The target is the proteasome-associated protein ECM29-like protein from the fungus Ceratocystis fimbriata, perhaps one domain of it; the binder is a 63-residue minibinder.

Target sequence: MTEASSTSTEARELELVSKVEFAILNVATDEEKLQPLLTKYLTAFILKATSENVSVRVHVIQFTYKLQTFIKPPTIVLLVASLLDQLVKAESAVLKQLDVLFIRHSLPRLLPEQRHDLFPTLLVSMA

Starting binder sequence: DLSLQEVYAVYKSPGGKEKFPIYIETVKEIEKENAEAGNETIAALLIVLISLLEVLEEEAKAQ

Predicted structure:
Amino acid sequence: MTEASSTSTEARELELVSKVEFAILNVATDEEKLQPLLTKYLTAFILKATSENVSVRVHVIQFTYKLQTFIKPPTIVLLVASLLDQLVKAESAVLKQLDVLFIRHSLPRLLPEQRHDLFPTLLVSMA
Amino acid sequence: DLSLQEVYAVYKSPGGKEKFPIYIETVKEIEKENAEAGNETIAALLIVLISLLEVLEEEAKAQ
């Protein structure tokens, strides 16, 4: 066992997570720039709540609380299909809870057709 | 058990949306049972379904 290897992995994960956080913070009030960042990075970011490294997990979870403020504008719509797929496959209760949180945020913001199509999708996922 | 399929059938029917409060409570009971049984994925999906039904209920009221 090498402490350097373990420390290097934790430092790398913190670096990657922090780069995403910094990018989000830089455009937090610019909805046109925030939307594509969330589309691209959100599911991968919250997946780090399952990291082996406690510092990474705590960091990610703390930032999701801050993120709730940034996504309040009604024009921000998160990718329900992506979050739902992650929810179904997740082994971590915490990750499932984070997926639910962001899915629920998007539900009232979907187009009516998208909401109506989601109902049978949920039923199939429960089978 | 058949309640989820019945809820979907009522949702699809004309005028079925006025029954949403009753069906929302039914789904909440099913969610509680699954959560207590440790069925974490199903319980999470049911929470999403409850939230979806609440949004659909608000949509129906606005029309």

Every structure here, and every gain, loss or standstill in binding, is a computed estimate rather than a measurement.

### Binder Leu2 and Ala9

Can a mutation matter at a residue that touches nothing on the target? In this mutant, leucine 2 to methionine falls in the loop that leads into the binder's first helix, and alanine 9 to glutamate falls within that helix. Neither original side chain has a steady contact with the target.

The pair is predicted to improve binding, so both mutations are carried forward into the running best. Methionine 2 and glutamate 9 still make no steady contact, so the interface does not explain the gain. One possibility is that a charged glutamate suits a water-facing helix surface better than alanine does, but the two mutations are not separated here.

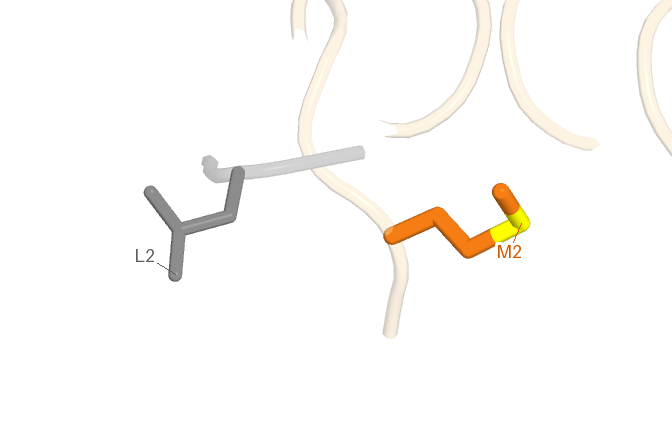
Leucine 2 to methionine, with the old binder laid onto the new pose: old side chain gray, new one orange, and no target residue (blue in these close-ups) near enough to be drawn. Here and below, any dashes link polar atoms that lie close in one sampled model; the text goes by what most predictions agree on, which may be fewer bonds.

### Binder Tyr8 and Tyr11

What happens when one tyrosine grows and another loses its hydroxyl? Tyrosine 8 to tryptophan and tyrosine 11 to phenylalanine both alter the first helix. Tyr8 lies against the target's Phe119, Pro120 and Leu123, while Tyr11 hydrogen-bonds to the target's His116 and rests on Phe119.

Binding is predicted to stay about level, and the running best keeps its two tyrosines. Tryptophan 8 holds all the old contacts and adds His116, whereas phenylalanine 11 only grazes Phe119. Perhaps the larger aromatic surface at 8 offsets the lost hydrogen bond at 11, though the mutant cannot show the two effects apart.

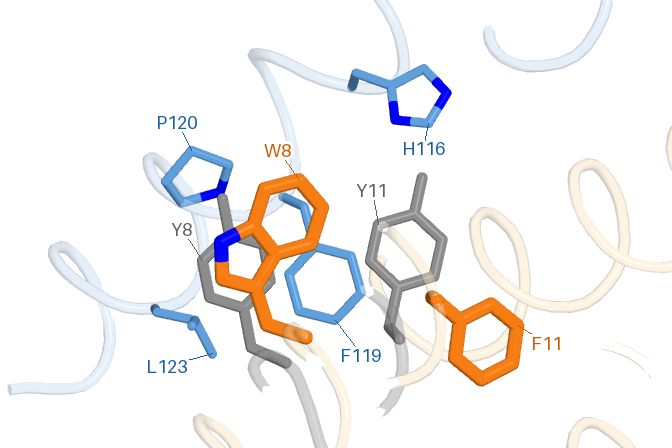
Tyrosine 8 to tryptophan and tyrosine 11 to phenylalanine, with the target's His116, Phe119, Pro120 and Leu123.

### Binder Tyr11, Val48 and Glu59

How much change can the interface take at three points at once? Here tyrosine 11 to tryptophan is joined by two mutations in the third helix, valine 48 to asparagine and glutamate 59 to tryptophan. Tyr11 has its hydrogen bond to the target's His116 and its packing on Phe119. Val48 sits among the target's Val100, Ile103 and Leu122, and Glu59 forms a salt bridge with the target's Arg115.

This mutant is predicted to impair binding severely, and none of it is kept. The model cannot place the altered binder with any confidence, so there are no new contacts to interpret. Putting polar asparagine among greasy target residues is a plausible contributor, but any of the three could be to blame.

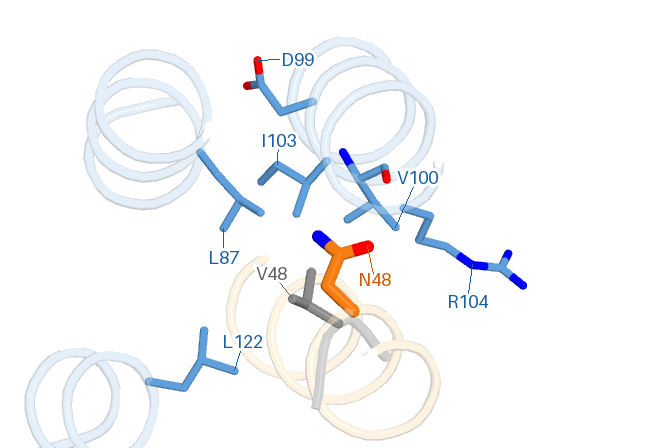
Valine 48 to asparagine, laid onto the earlier design's pose, with the target's Leu87, Asp99, Val100, Ile103, Arg104 and Leu122.

### Binder Tyr8 and Glu59

Does position 8 need an aromatic ring, or will any greasy side chain do? This mutant combines tyrosine 8 to valine with glutamate 59 to tyrosine. The first residue covers the target's Phe119, Pro120 and Leu123; the second holds the salt bridge to Arg115.

A large loss of binding is predicted, and the running best stands. Valine 8 still meets Phe119 and Leu123 but no longer Pro120, and tyrosine 59 only brushes Arg115. Binder Leu52 gains the target's Leu107, and binder Leu56 gains Arg115 and Phe119, yet these do not rescue the mutant. A smaller side chain at 8 and a missing negative charge at 59 are both likely costs, in unknown proportion.

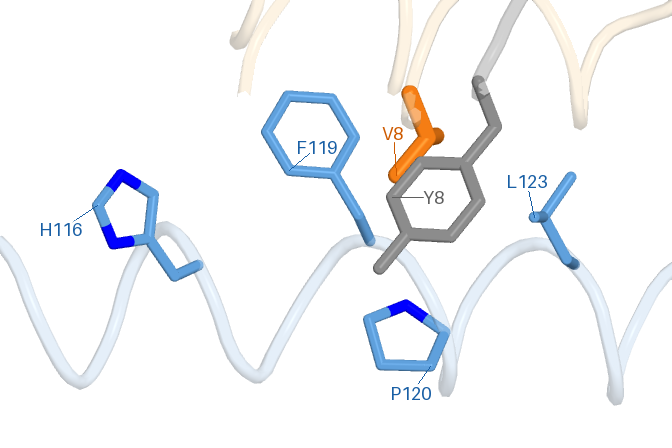
Tyrosine 8 to valine, with the target's His116, Phe119, Pro120 and Leu123.

### Binder Tyr8 and Leu49

If the ring at position 8 stays and only its hydroxyl goes, is that gentler? Tyrosine 8 to phenylalanine comes with leucine 49 to tyrosine, in the third helix. Tyr8 has its trio of Phe119, Pro120 and Leu123 on the target, and Leu49 nestles against the target's Phe119, Leu122 and Met126.

The double mutant is predicted to impair binding, so neither mutation is adopted. Phenylalanine 8 keeps only Phe119, tyrosine 49 loses Met126, and the neighboring binder Tyr11 loses its packing on Phe119. New contacts arise too: binder Leu4 with Met126, Leu52 with Leu107, and Leu56 with Phe119. A bulkier, more polar side chain at 49 may fit this greasy spot poorly, but position 8 changed as well.

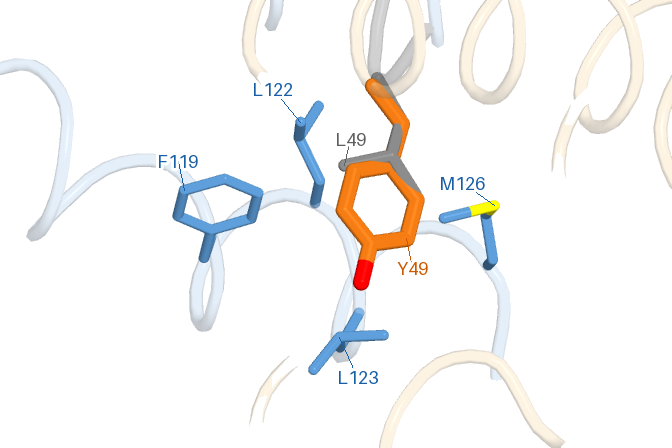
Leucine 49 to tyrosine, with the target's Phe119, Leu122, Leu123 and Met126.

### Binder Leu4, Leu52 and Glu59

What if the charge facing an arginine is reversed while two leucines are reshaped? Leucine 4 to tryptophan is in the first helix; leucine 52 to isoleucine and glutamate 59 to lysine are in the third. Leu4 touches the target's Leu123, Leu52 packs against Arg115, Leu118 and Phe119, and Glu59 pairs with Arg115.

Binding is predicted to be far weaker, and all three mutations are dropped. Tryptophan 4 moves to His116 and Phe119, isoleucine 52 trades Arg115 for Leu107, and binder Tyr11 loses its hydrogen bond to His116. Lysine 59 now sits against Arg115, positive beside positive. That repulsion is the clearest likely penalty, though the other two changes may add to it.

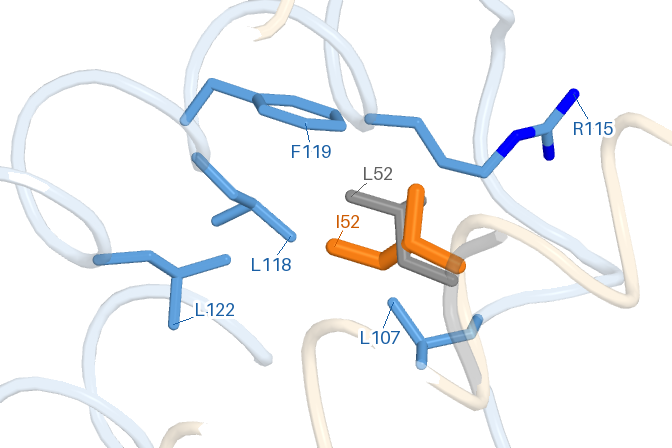
Leucine 52 to isoleucine, with the target's Leu107, Arg115, Leu118, Phe119 and Leu122.

### Binder Leu52

Can position 52 accept a ring? Leucine 52 to tyrosine stands alone, which makes it easier to read. The leucine lies in the third helix, against the target's Arg115, Leu118 and Phe119.

Little or no change in binding is predicted, and the running best keeps its leucine. Tyrosine 52 retains Arg115 and Leu118 but gives up Phe119. Around it, Tyr11 loses its hydrogen bond to His116, Leu49 loses Met126 and Val55 loses Arg115, while binder Ile42 picks up Met126. Tyrosine is large and partly greasy, which may be enough to hold the site despite these shifts.

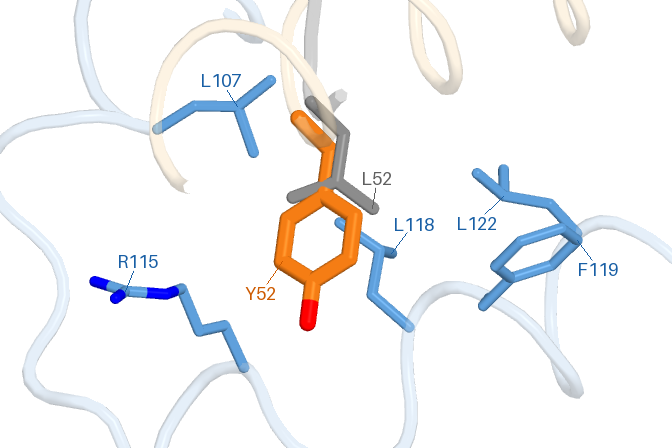
Leucine 52 to tyrosine, with the target's Leu107, Arg115, Leu118, Phe119 and Leu122.

### Binder Tyr11 and Leu45

Could a long, charged chain stand in for the tyrosine at position 11? Tyrosine 11 to lysine is paired with leucine 45 to methionine in the third helix. Tyr11 bonds to the target's His116 and packs on Phe119, while Leu45 fills a space between Leu87, Val88, Ser125 and Met126.

The prediction is weaker binding, and both original residues remain. Lysine 11 merely skims His116 and Phe119. Methionine 45 exchanges Leu87 for Leu122, and several neighbors shift, with contacts both won and lost. Lysine has no aromatic ring to lay on Phe119, a likely part of the loss, but methionine's share is unknown.

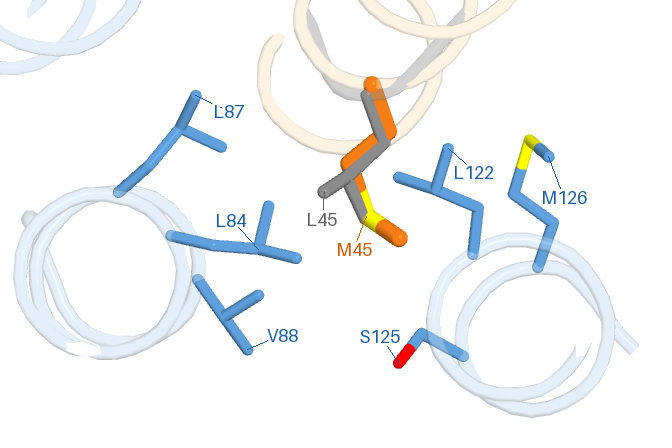
Leucine 45 to methionine, with the target's Leu84, Leu87, Val88, Leu122, Ser125 and Met126.

### Binder Gln5

Does adding a negative charge at the edge of the interface change anything? Glutamine 5 to glutamate is a single mutation in the first helix, and the old side chain has only a faint contact with the target's Leu123.

It is predicted to improve binding, and glutamate 5 joins the running best. Even that faint contact is gone in the new model, so the gain cannot come from a better grip by this side chain. The contacts give no reason; the negative charge may help less directly, and that is only a guess.

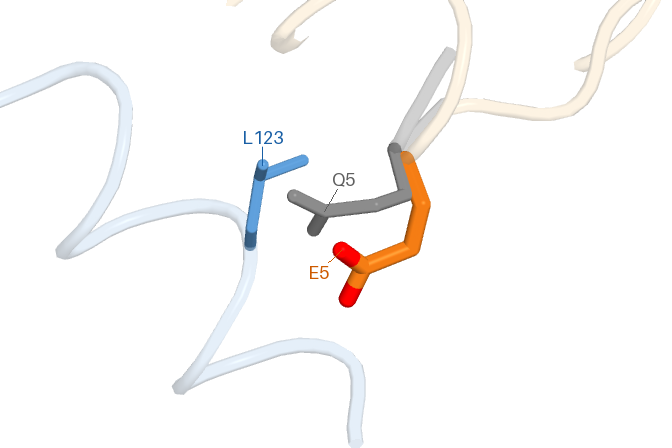
Glutamine 5 to glutamate, with the target's Leu123.

### Binder Leu45 and Leu49

What do polar side chains do in the middle of the third helix? Leucine 45 to glutamate and leucine 49 to histidine replace two neighbors on the same face. Leu45 rests on the target's Leu87, Val88, Ser125 and Met126; Leu49 on Phe119, Leu122 and Met126.

The pair is predicted to impair binding drastically, and the leucines stay. No reliable placement emerges for either new residue. The likely reason is that a charge and a polar ring are poor company for so many greasy target side chains, though the two effects are not isolated.

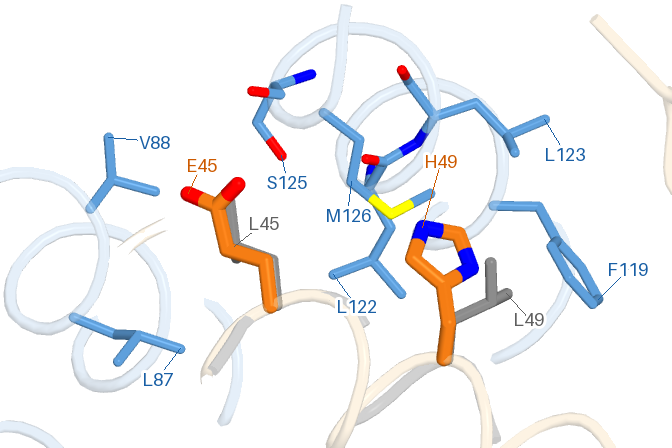
Leucine 45 to glutamate and leucine 49 to histidine, with the target's Leu87, Val88, Phe119, Leu122, Leu123, Ser125 and Met126.

### Binder Val10, Glu29 and Glu33

And three mutations that all lie away from the target? Valine 10 to glutamate is in the first helix; glutamate 29 to lysine and glutamate 33 to alanine are in the second. None of the original residues makes a steady target contact.

Together they are predicted to improve binding, and all three enter the running best. The new side chains do not touch the target steadily either, so again the contacts are silent about the cause. Swapping an exposed greasy valine for a charged residue may help the binder itself, but no single mutation can claim the gain.

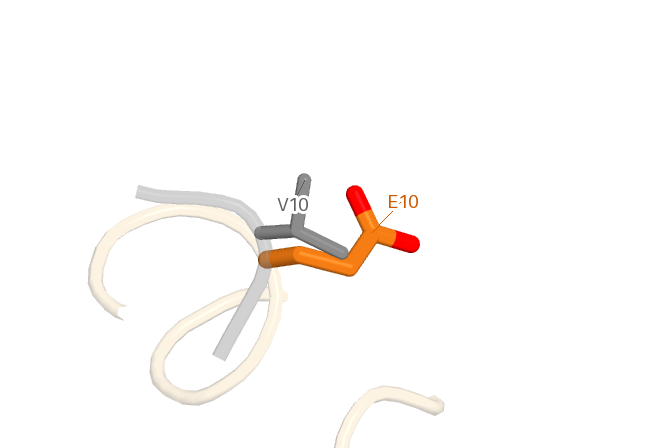
Valine 10 to glutamate, with no target residue near enough to be drawn.

### Binder Leu52 again

Position 52 has been tried with a ring; what about proline? Leucine 52 to proline is the only mutation here, and the old residue still packs against the target's Arg115, Leu118 and Phe119.

Binding is predicted to collapse, and the leucine is retained. The new residue cannot be placed with confidence. Proline is a well-known helix breaker, and here it falls inside the helix that carries most of the interface, so damage to the helix is a likelier cause than the loss of one side chain.

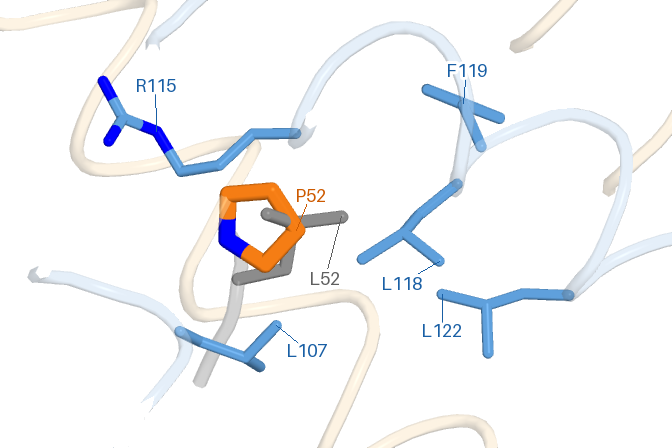
Leucine 52 to proline, with the target's Leu107, Arg115, Leu118, Phe119 and Leu122.

### Binder Tyr8 and Leu49 again

Does a negative charge at position 49 fare differently from a tyrosine? Tyrosine 8 to phenylalanine returns, now with leucine 49 to glutamate. Tyr8 covers Phe119, Pro120 and Leu123 on the target, and Leu49 covers Phe119, Leu122 and Met126.

The mutant is predicted to bind far less well, and the running best is unchanged. Phenylalanine 8 keeps all three of its contacts this time, while glutamate 49 keeps only Phe119. Suspicion therefore falls on the charge placed in a greasy site, although this is still a double mutant.

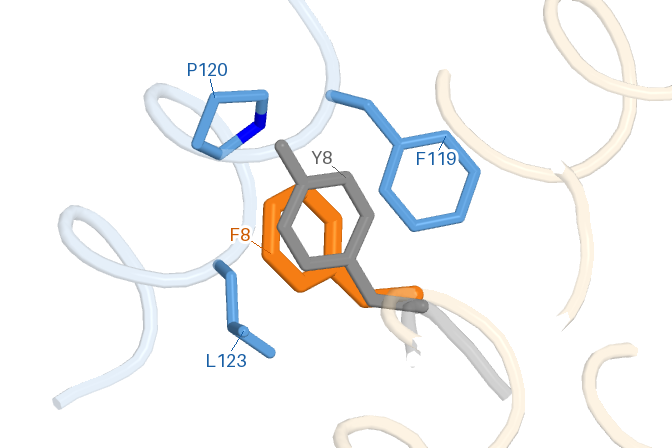
Tyrosine 8 to phenylalanine, with the target's Phe119, Pro120 and Leu123.

### Binder Leu4 and Tyr8

What if two neighboring contacts on the first helix shrink together? Leucine 4 to threonine removes a residue that packs on the target's Leu123, and tyrosine 8 to valine removes one that packs on Phe119, Pro120 and Leu123.

Weaker binding is predicted, and neither mutation is taken up. Threonine 4 and valine 8 both lose steady contact with the target; binder Leu56 gains Phe119 in partial exchange. Smaller side chains, one of them more polar, probably leave too little greasy surface on this side, with the blame shared in unknown parts.

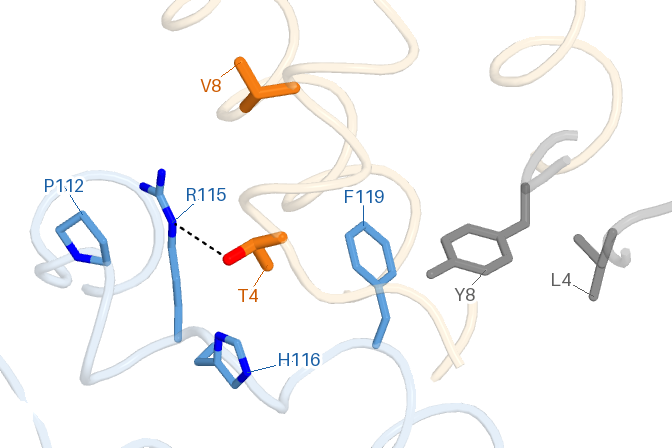
Leucine 4 to threonine and tyrosine 8 to valine, with the old binder laid onto the new pose and the target's Pro112, Arg115, His116 and Phe119.

### Binder Tyr11, Glu40 and Ala44

Can new greasy surface make up for a lost hydroxyl? Tyrosine 11 to phenylalanine is combined with glutamate 40 to leucine and alanine 44 to glycine in the third helix. Tyr11 hydrogen-bonds to the target's His116 and packs on Phe119, Glu40 lightly touches Ala93 and Lys96, and Ala44 sits on Leu87.

The triple mutant is predicted to impair binding, and nothing is carried forward. Phenylalanine 11 still packs on His116 and Phe119, without the hydrogen bond. Leucine 40 lies on Lys96, and glycine 44 barely reaches Leu87 and Val100. The lost hydrogen bond and glycine's lack of a side chain are both reasonable suspects.

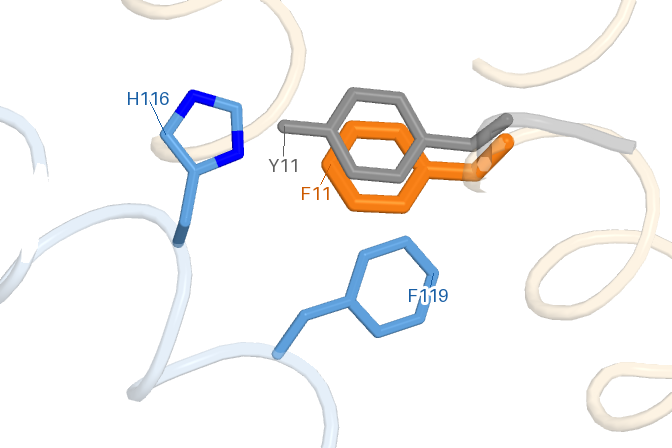
Tyrosine 11 to phenylalanine, with the target's His116 and Phe119.

### Binder Val7

How much can depend on a residue with only a slight contact? Valine 7 to glycine is a lone mutation in the first helix, where the valine just reaches the target's Phe119.

A large drop in binding is predicted, so the valine remains. Glycine 7 has no steady contact, and binder Tyr23 now packs on Phe119 instead. The lost touch looks too small to account for the whole effect. Glycine makes helices more flexible, so a loosened first helix is a plausible explanation.

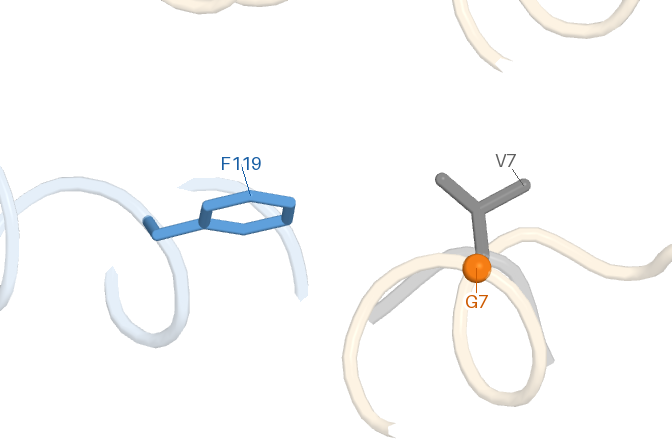
Valine 7 to glycine, with the target's Phe119.

### Binder Ile42, Leu45 and Leu49

If one side chain grows, can its neighbor shrink to make room? In the third helix, isoleucine 42 to valine and leucine 45 to phenylalanine are joined by leucine 49 to alanine. Ile42 lightly meets the target's Met126, Leu45 packs on Leu87, Val88, Ser125 and Met126, and Leu49 on Phe119, Leu122 and Met126.

The trio is predicted to impair binding heavily, and the running best holds. Phenylalanine 45 keeps its old contacts and adds Leu84 and Leu122, valine 42 packs on Met126, and binder Glu40 even forms a salt bridge with Lys96. But alanine 49 only skims Phe119 and Leu122. More contacts overall do not mean better binding here; the small alanine may leave a gap that the larger ring does not fill.

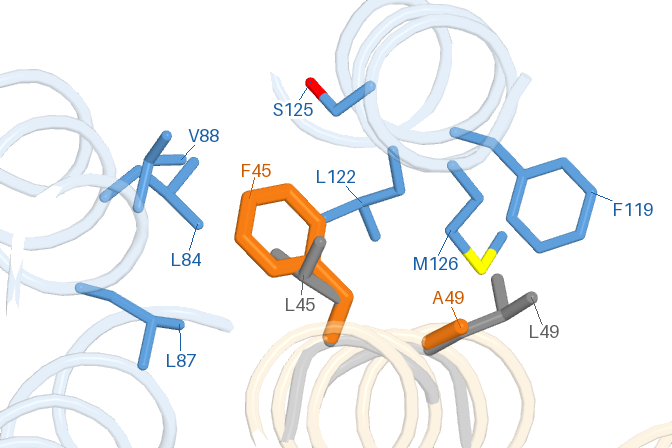
Leucine 45 to phenylalanine and leucine 49 to alanine, with the target's Leu84, Leu87, Val88, Phe119, Leu122, Ser125 and Met126.

### Binder Glu59

Is it the charge at position 59 that counts, or the exact length of the side chain? Glutamate 59 to aspartate tests this alone: same charge, shorter reach. The glutamate holds a salt bridge with the target's Arg115.

Binding is predicted to be essentially unchanged, and the glutamate stays. Aspartate 59 forms the salt bridge too, which probably explains why so little is lost.

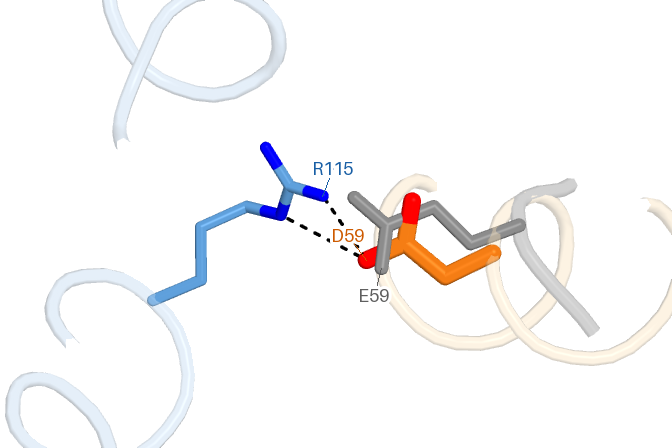
Glutamate 59 to aspartate, with the target's Arg115.

### What this target wants from a binder

The overall best is the starting design with methionine 2, glutamate 5, glutamate 9, glutamate 10, lysine 29 and alanine 33, and its predicted gain over the start is large.

Final binder sequence: DMSLEEVYEEYKSPGGKEKFPIYIETVKKIEKANAEAGNETIAALLIVLISLLEVLEEEAKAQ

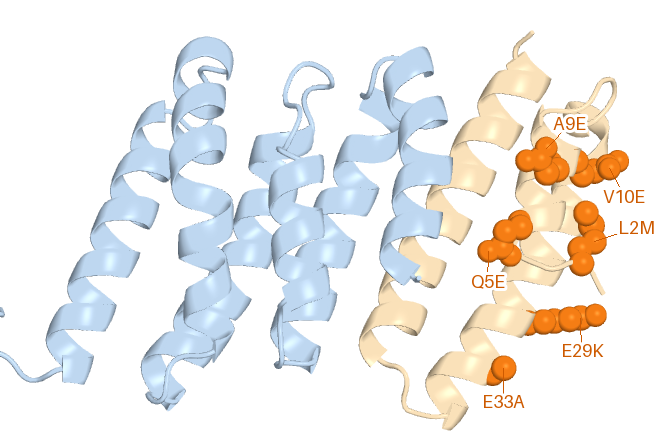
The whole final complex, target pale blue and binder pale orange, with the side chains that differ from the start as orange spheres.

What, then, do the predictions favor? Above all, a greasy third helix. Leucines at 45 and 49 lie along the target's Leu87, Val88, Phe119, Leu122 and Met126, and every mutant that alters either one is predicted to be worse, most severely when a polar or charged residue or a small alanine is involved. Val48 belongs to the same surface, though its one replacement came with others. Position 52 accepts leucine or tyrosine, but not proline.

On the first helix, the predictions favor a large aromatic residue at 8, against the target's Phe119, Pro120 and Leu123; both mutants with valine there do worse, each with a second change. At 11, tyrosine is the safest choice for His116 and Phe119, and phenylalanine gives mixed results in combinations. Position 7 should keep its valine rather than take glycine.

At 59, a negative charge suits the target's Arg115, and glutamate and aspartate serve about equally. Tyrosine, tryptophan and lysine appear there only in mutants that fare far worse, always alongside other changes.

Finally, all the predicted gains come from mutations with little or no target contact. Glutamate at 5 helps by itself; the others help as groups. The safest course is to keep the contact surface and look for improvement around it, accepting that the contacts do not say why it works.